# Side-chain substitutions in a minibinder against a thioredoxin-domain protein

The target was a thioredoxin domain-containing protein from Planctomycetota, and the sequence used may represent just one domain of it. The site lay around its Trp-Cys-Gly-Pro-Cys motif and extended onto a neighbouring loop and helix.

Target sequence: MPRADRPDVKLEVIDEQGFAAALRRHRGKVVLVDFWATWCGPCVELFPHTVQLHRRLGDQGLAVISVSLDDPVDDRADVLEFLTHQDATFENFVSRYGAGTKSIEVFEIVDGAVPHFKLYDRHGKLQKTFASGSEGIDPAQIDLAVKALLKNM

Starting binder, 78 residues: NEVDLKDPADKAAFKELIRMVRALFMLIGELTPEEKALLWRLYRQMDAVRQGENKDRAEFERIFAETKALLERVRARQ

Predicted structure:
Amino acid sequence: MPRADRPDVKLEVIDEQGFAAALRRHRGKVVLVDFWATWCGPCVELFPHTVQLHRRLGDQGLAVISVSLDDPVDDRADVLEFLTHQDATFENFVSRYGAGTKSIEVFEIVDGAVPHFKLYDRHGKLQKTFASGSEGIDPAQIDLAVKALLKNM
Amino acid sequence: NEVDLKDPADKAAFKELIRMVRALFMLIGELTPEEKALLWRLYRQMDAVRQGENKDRAEFERIFAETKALLERVRARQ
């Protein structure tokens, strides 16, 4: 059956209060947060892996949230186009503050760079941070951590 | 003559460069090892322009043209 409309892919602007509220809505689930940007090549390369995790593990208690550090006005269309192409049907946000130091500060992006991932347990407690370094982020390490937390009730 | 990303024309050209680099990363499995190395060089050069570390207009135009040529070459094989 051909699709009569676009996929249900949404994009909203978020600040620190909205982010905290989003985490609270997913209490009881393991939450993986993907901080990325359209201008970040390594982020773009990794994003399909995040989508695959959502598809494989969503029914096992994984919630995925993406937060783009693109400009929430000037880059909104590009962010939405990418997310639509990826069929990213989880919650997607763009930071109210864009790529500036305010985003780094309010979202506590250690090392101040994307790609950056945060992993929260079912009680909403931050359990791991995956920060880019000179070697990049190993998606297999994300998989191991996600699966370990999913086993905890 | 320097690139100024606050100028609307330069900003528009730079956004197009971002779109082309992004498209290439989405096609990375279709690239030869030599093409992957080229993509990573172009990405780092684009990022230097984004950060204001390189404002040379001739270099920006070369990065743009090389990225476009690489994307066209990869798409022609599809």

On the target, Thr38, Trp39 and Cys40 sat in a loop leading into a helix bearing Gly41, Pro42, Val44 and Glu45. Nearby were the loop residue Asp74 and the helical residues Asp75, Asp78, Phe82, His85 and Gln86.

All structures and binding changes were computed, and none was measured in the lab. Each design was made from the baseline, meaning the best design up to that point, and compared with it. Substitutions always refer to the binder.

## W40F

Checked in silico, W40F looked like a large binding downgrade. Trp40, on the binder's second helix, had rested against the target's Pro42, a common pairing of aromatic ring and proline. With the smaller phenylalanine, the complex could not be modelled reliably, which suggested that the starting design depended on the broader ring. Trp40 stayed.

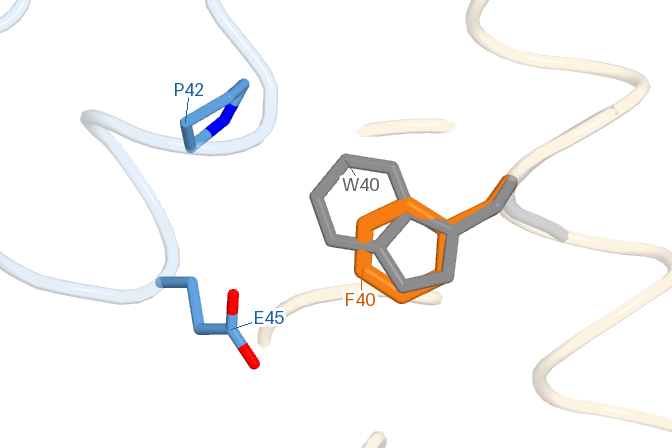
W40F laid onto the earlier design's pose, with the old side chain in gray, the new one in orange and target Pro42 and Glu45 in blue. Dashes in these pictures mark polar contacts in a single prediction; only those that persist from model to model count as bonds in the text.

## I18K

The takeaway for I18K was that predicted binding deteriorated. Ile18, on the binder's first helix, had made a nonpolar contact with the target's Trp39. The lysine variant had no dependable docking arrangement, perhaps because a flexible, charged side chain covered the ring less well than a compact, branched one. Ile18 was retained.

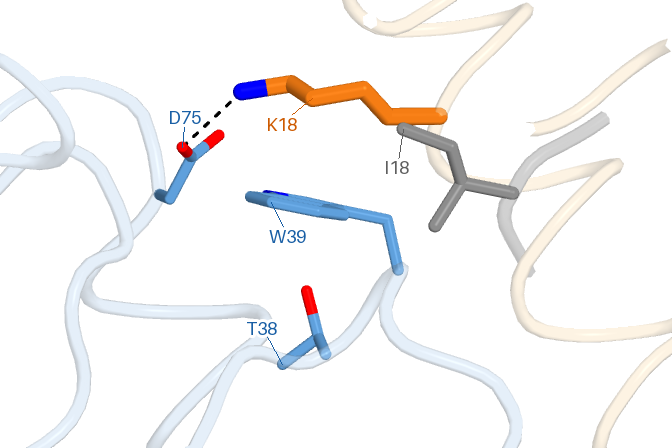
I18K beside target Thr38, Trp39 and Asp75.

## R50I

For R50I, modelled binding worsened sharply. Arg50, on the binder's second helix, had lain against the target's Trp39. Arginine can offer an aromatic ring both a long aliphatic stem and a flat, positive tip. Isoleucine lacks that reach and charge, and the binder's placement became uncertain. The baseline was unchanged.

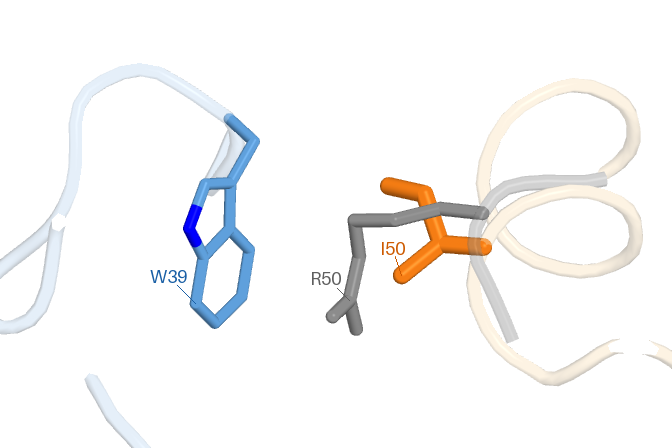
R50I laid onto the earlier design's pose, near target Trp39.

## Y43D

In silico, Y43D came out as a major downgrade in binding. Tyr43, on the binder's second helix, had covered the target's Cys40, Gly41 and Pro42. No trustworthy complex emerged with aspartate, whose short, charged side chain probably made a poor lid for this largely nonpolar patch. The substitution was dropped.

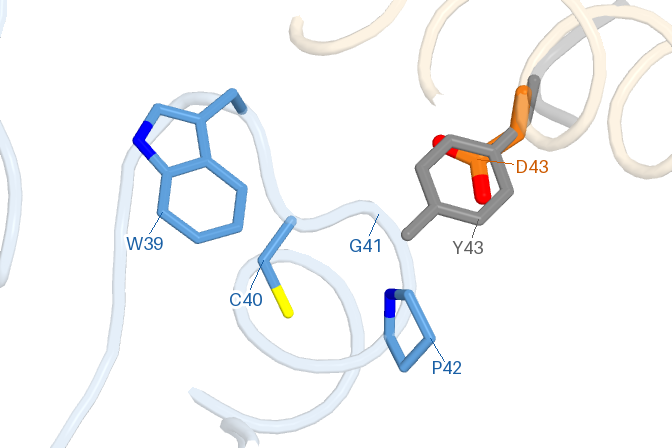
Y43D beside target Trp39, Cys40, Gly41 and Pro42.

## K15H

With K15H, the prediction was weaker binding. Lys15, on the binder's first helix, had formed a hydrogen bond to the backbone of the target's Asp74 and a salt bridge with Asp75. Histidine is shorter and mostly uncharged at neutral pH, so it was unlikely to do both jobs. The binding mode was left unresolved, and Lys15 stayed.

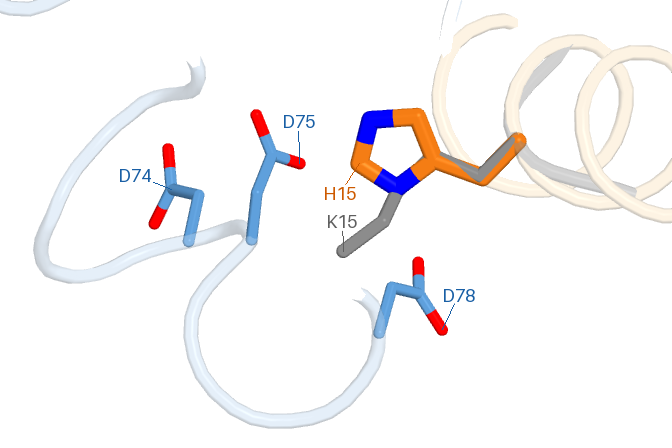
K15H laid onto the earlier design's pose, near target Asp74, Asp75 and Asp78.

## Y43M

The computed consequence of Y43M was a loss of binding strength. Methionine kept binder position 43 hydrophobic but gave no reliable arrangement on the target, although the penalty was smaller than for aspartate. Hydrophobicity alone was apparently not enough to replace tyrosine over the target's Cys40, Gly41 and Pro42. Tyr43 was kept.

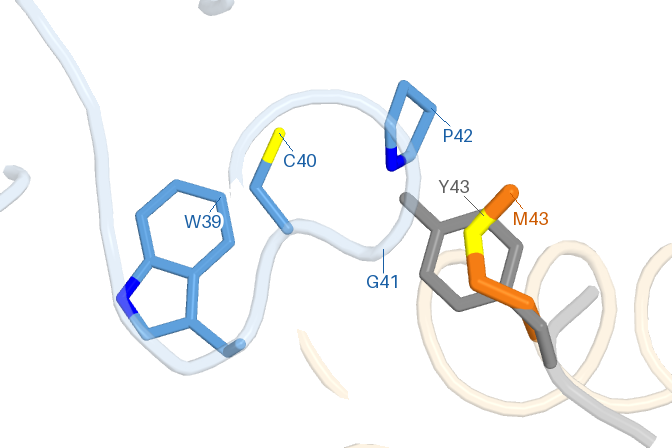
Y43M beside target Trp39, Cys40, Gly41 and Pro42.

## R50D

R50D looked like a steep downgrade in modelled binding. It replaced the long cation lying on the target's Trp39 with a short anion, and the complex was no longer well defined. A carboxylate would be expected to pair poorly with the electron-rich face of tryptophan. Arg50 remained.

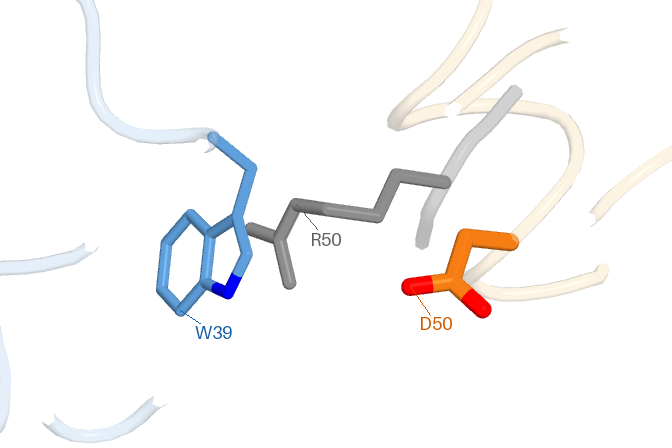
R50D near target Trp39.

## K15D

The takeaway for K15D was a severe decline in predicted binding. The binder lost the amine that had engaged the target's Asp74 and Asp75, and it could not be placed with any certainty. Repulsion from these acidic residues may explain why aspartate fared worse than histidine. The baseline kept its lysine.

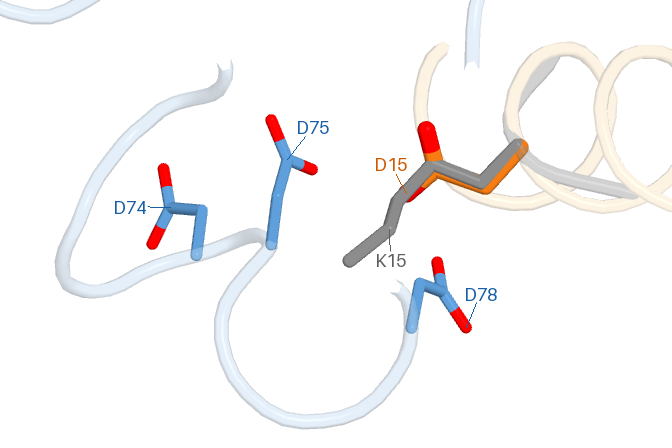
K15D laid onto the earlier design's pose, near target Asp74, Asp75 and Asp78.

## R50F

For R50F, computed binding worsened greatly. Phenylalanine could in principle have stacked on the target's Trp39 in place of arginine, but no convincing complex resulted. An aromatic ring seemed no substitute for arginine's length, charge or both. The substitution was discarded.

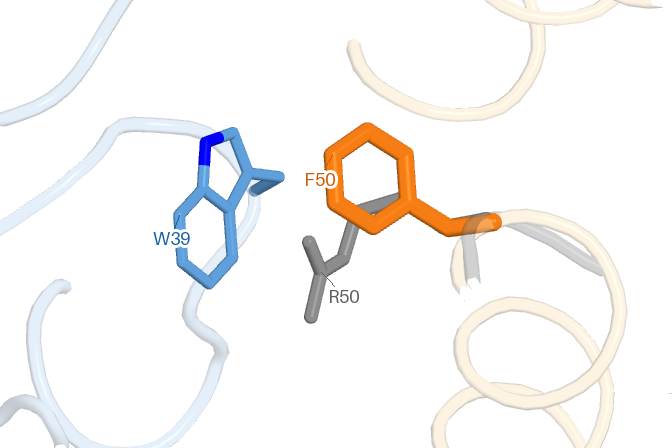
R50F laid onto the earlier design's pose, near target Trp39.

## R22S

Checked computationally, R22S looked like a binding downgrade. Arg22, on the binder's first helix, had leaned on the target's Thr38 and Val44 without forming a salt bridge. Serine left the docking uncertain, probably because it was too small to fill that space. Arg22 stayed in the baseline.

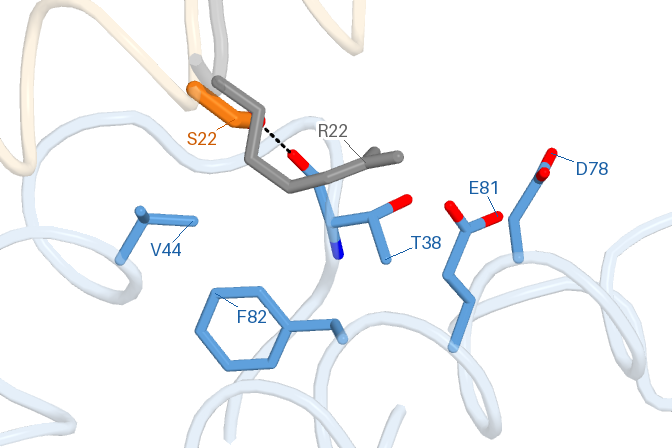
R22S near target Thr38, Val44, Asp78, Glu81 and Phe82.

## R22F

With R22F, predicted binding held steady. The binder's Phe22 preserved the contacts with the target's Thr38 and Val44 and also reached Phe82. Elsewhere, binder Trp40 came against target Glu45. Arginine's charge thus appeared dispensable here, but the added contacts brought no clear benefit, and the baseline stood.

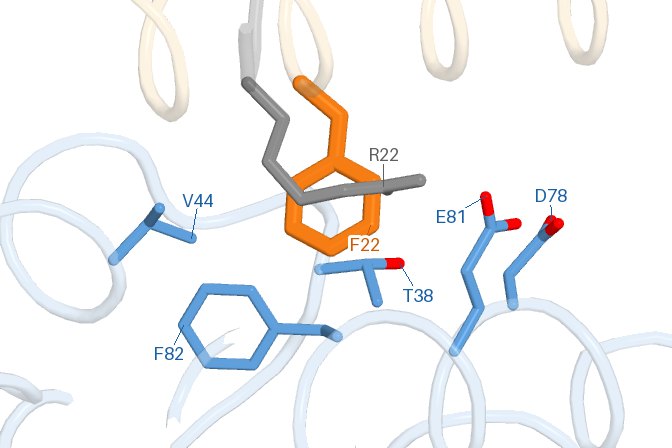
R22F near target Thr38, Val44, Asp78, Glu81 and Phe82.

## R22Y

R22Y left modelled binding about where it had been. Like arginine, the binder's Tyr22 met the target's Thr38 and Val44, while binder Ile18 picked up a contact with Thr38. This again suggested that a large neutral side chain could stand in for arginine. The substitution was not carried forward.

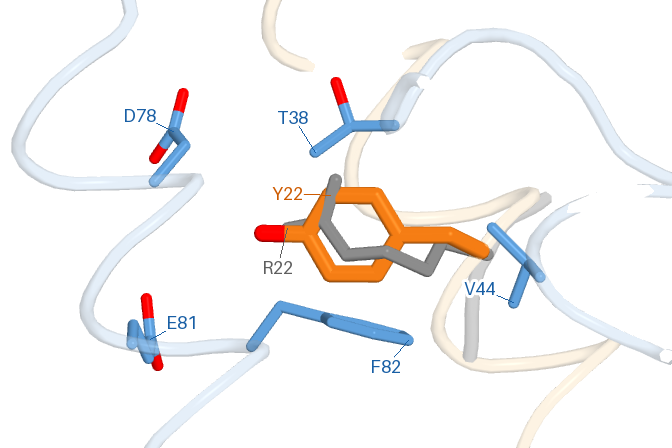
R22Y near target Thr38, Val44, Asp78, Glu81 and Phe82.

## Y43I

In silico, Y43I was a large step down in binding. With isoleucine replacing the binder's ring over the target's Cys40, Gly41 and Pro42, no credible pose was found. Taken with aspartate and methionine, this pointed to a need for a broad, flat side chain, which the flexible methionine may have imitated least badly. Tyr43 remained.

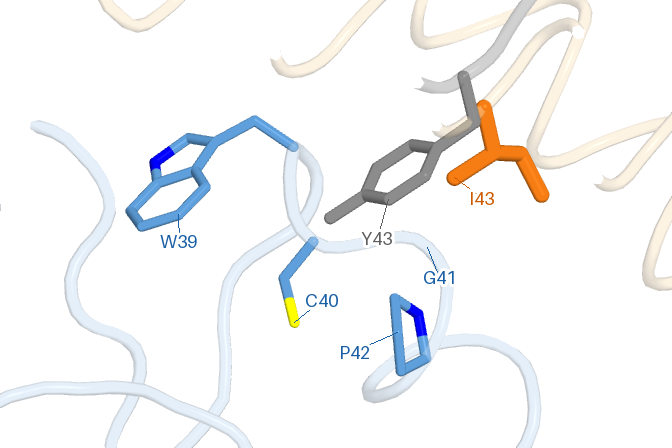
Y43I beside target Trp39, Cys40, Gly41 and Pro42.

## R50S

The prediction for R50S was much weaker binding. Serine removed most of the binder side chain that had covered the target's Trp39, leaving the complex poorly determined. Branched, acidic, aromatic and small polar replacements had now all fared badly, consistent with a preference for a long cation against this ring. Arg50 was kept.

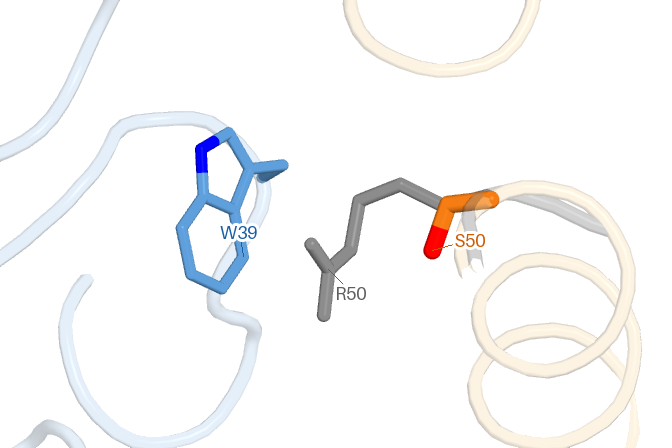
R50S laid onto the earlier design's pose, near target Trp39.

## R22M

For R22M, computed binding improved greatly. The binder's Met22 kept the contacts with the target's Thr38 and Val44 and extended to Phe82, and binder Ile18 gained Thr38. Each addition had appeared separately with an aromatic residue at position 22, without benefit, so neither alone explained the result. Methionine may have fitted better because it is longer than serine, less polar than arginine and more pliable than a ring. This design became the baseline.

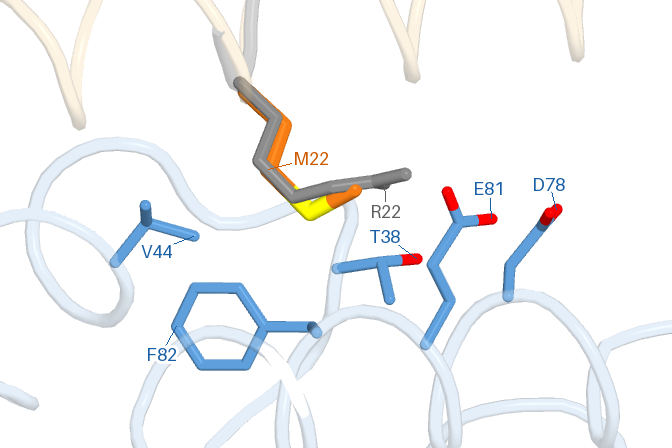
R22M near target Thr38, Val44, Asp78, Glu81 and Phe82.

## W40F on the Met22 baseline

Checked in silico on the new baseline, W40F looked like a wash for binding. The binder's Phe40 gave up tryptophan's contact with the target's Pro42 and only grazed Glu45. The same substitution had been very costly in the starting design, so Met22 had probably made the interface less reliant on this position. With nothing gained, Trp40 stayed.

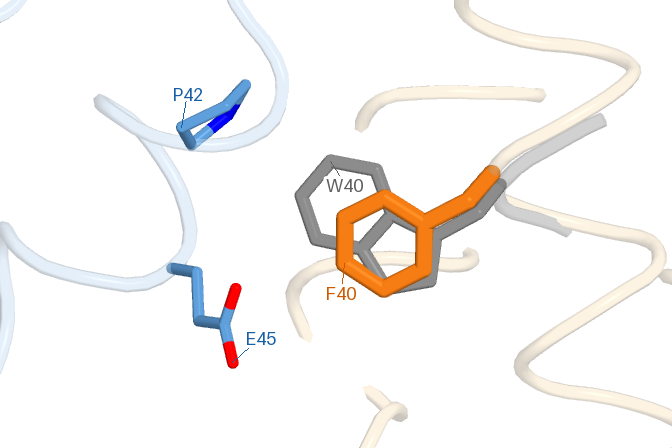
W40F near target Pro42 and Glu45.

## E53L

The takeaway for E53L was that predicted binding improved. Position 53 lay in a binder loop, and neither glutamate nor leucine made a persistent contact with the target, so the contacts did not explain the gain. An indirect effect of loop shape or of the lost negative charge was possible. Leu53 joined Met22 in the baseline.

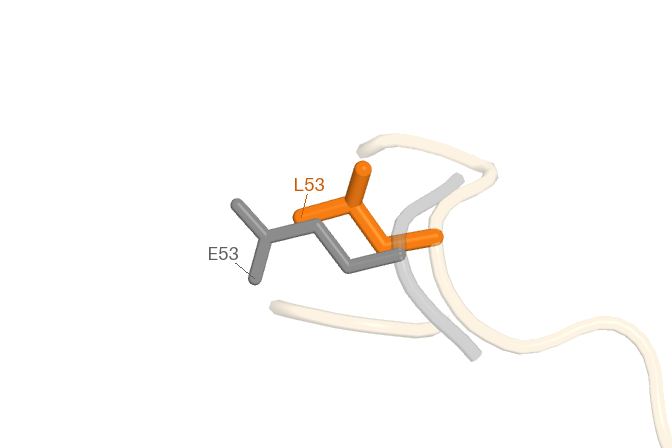
E53L, with no target residue close enough to be drawn.

## R19A

For R19A, modelled binding worsened substantially. Arg19, on the binder's first helix, had formed a salt bridge with the target's Asp78, whereas alanine had no lasting contact with the target. Alanine generally suits helices, so the missing charge pair was the likely cause. Arg19 was retained.

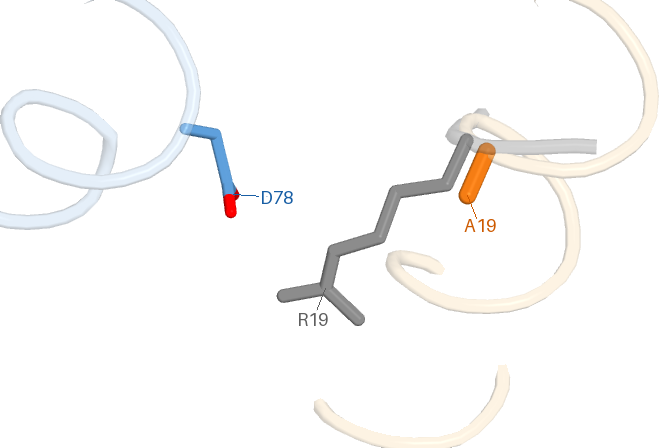
R19A near target Asp78.

## W40Y

Checked computationally, W40Y looked like a binding upgrade. The binder's Tyr40 traded tryptophan's contact with the target's Pro42 for a hydrogen bond to Glu45. Phenylalanine, which lacks the hydroxyl, had never helped, so that bond was a plausible source of the gain, although phenylalanine was not tested alongside Leu53. Tyr40 was carried forward.

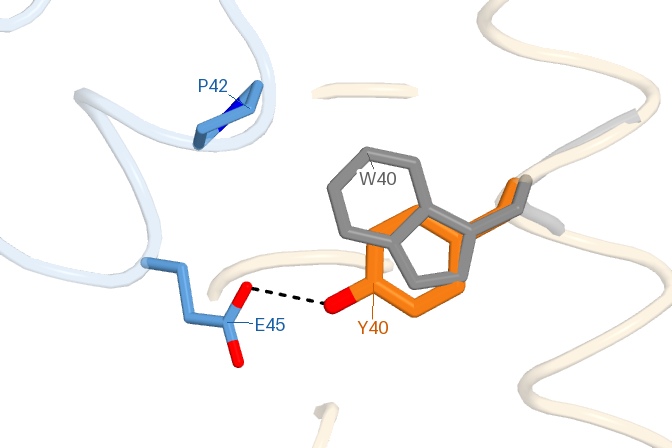
W40Y near target Pro42 and Glu45.

## The best design: R22M/W40Y/E53L

Final binder sequence: NEVDLKDPADKAAFKELIRMVMALFMLIGELTPEEKALLYRLYRQMDAVRQGLNKDRAEFERIFAETKALLERVRARQ

This design was predicted to bind far better than the starting one, and its interface was modelled with confidence. Besides the contacts described above, binder Lys15 now also formed a salt bridge with target Asp78. Binder Phe25 reached target Val44, Ile28 met Glu45, and Met46 lay against Trp39. These additions could not be assigned to any one substitution.

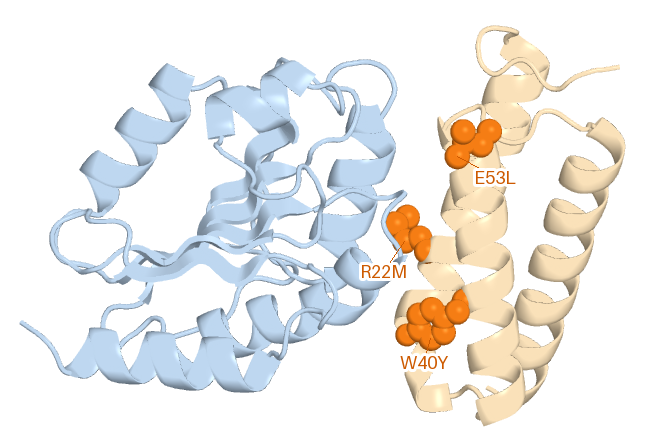
The whole final complex, with the target in pale blue, the binder in pale orange and the side chains changed by R22M/W40Y/E53L as orange spheres.

## What this target wants from a binder

Around the target's Trp39, the predictions favored a nonpolar Ile18 and a long, cationic Arg50 on the binder. Over the target's Cys40, Gly41 and Pro42, they favored the flat ring of Tyr43. Facing the target's Asp74, Asp75 and Asp78, they favored the positive charges of Lys15 and Arg19. Binder Lys11, Phe25, Met26, Ile28 and Met46 also touched the target but were never varied.

The largest computed gain came from a flexible, hydrophobic methionine at binder position 22, among the target's Thr38, Val44 and Phe82, where aromatic rings were merely tolerated. With that in place, the predictions favored leucine at 53, for unclear reasons, and tyrosine at 40, donating a hydrogen bond to the target's Glu45.

They argued against removing or reversing the positive charges opposite the aspartates, putting lysine at 18, shrinking 22 to serine, giving up the ring at 43 or replacing Arg50 with any of the residues tried. Phenylalanine at 40 was predicted to be tolerated only once Met22 was present.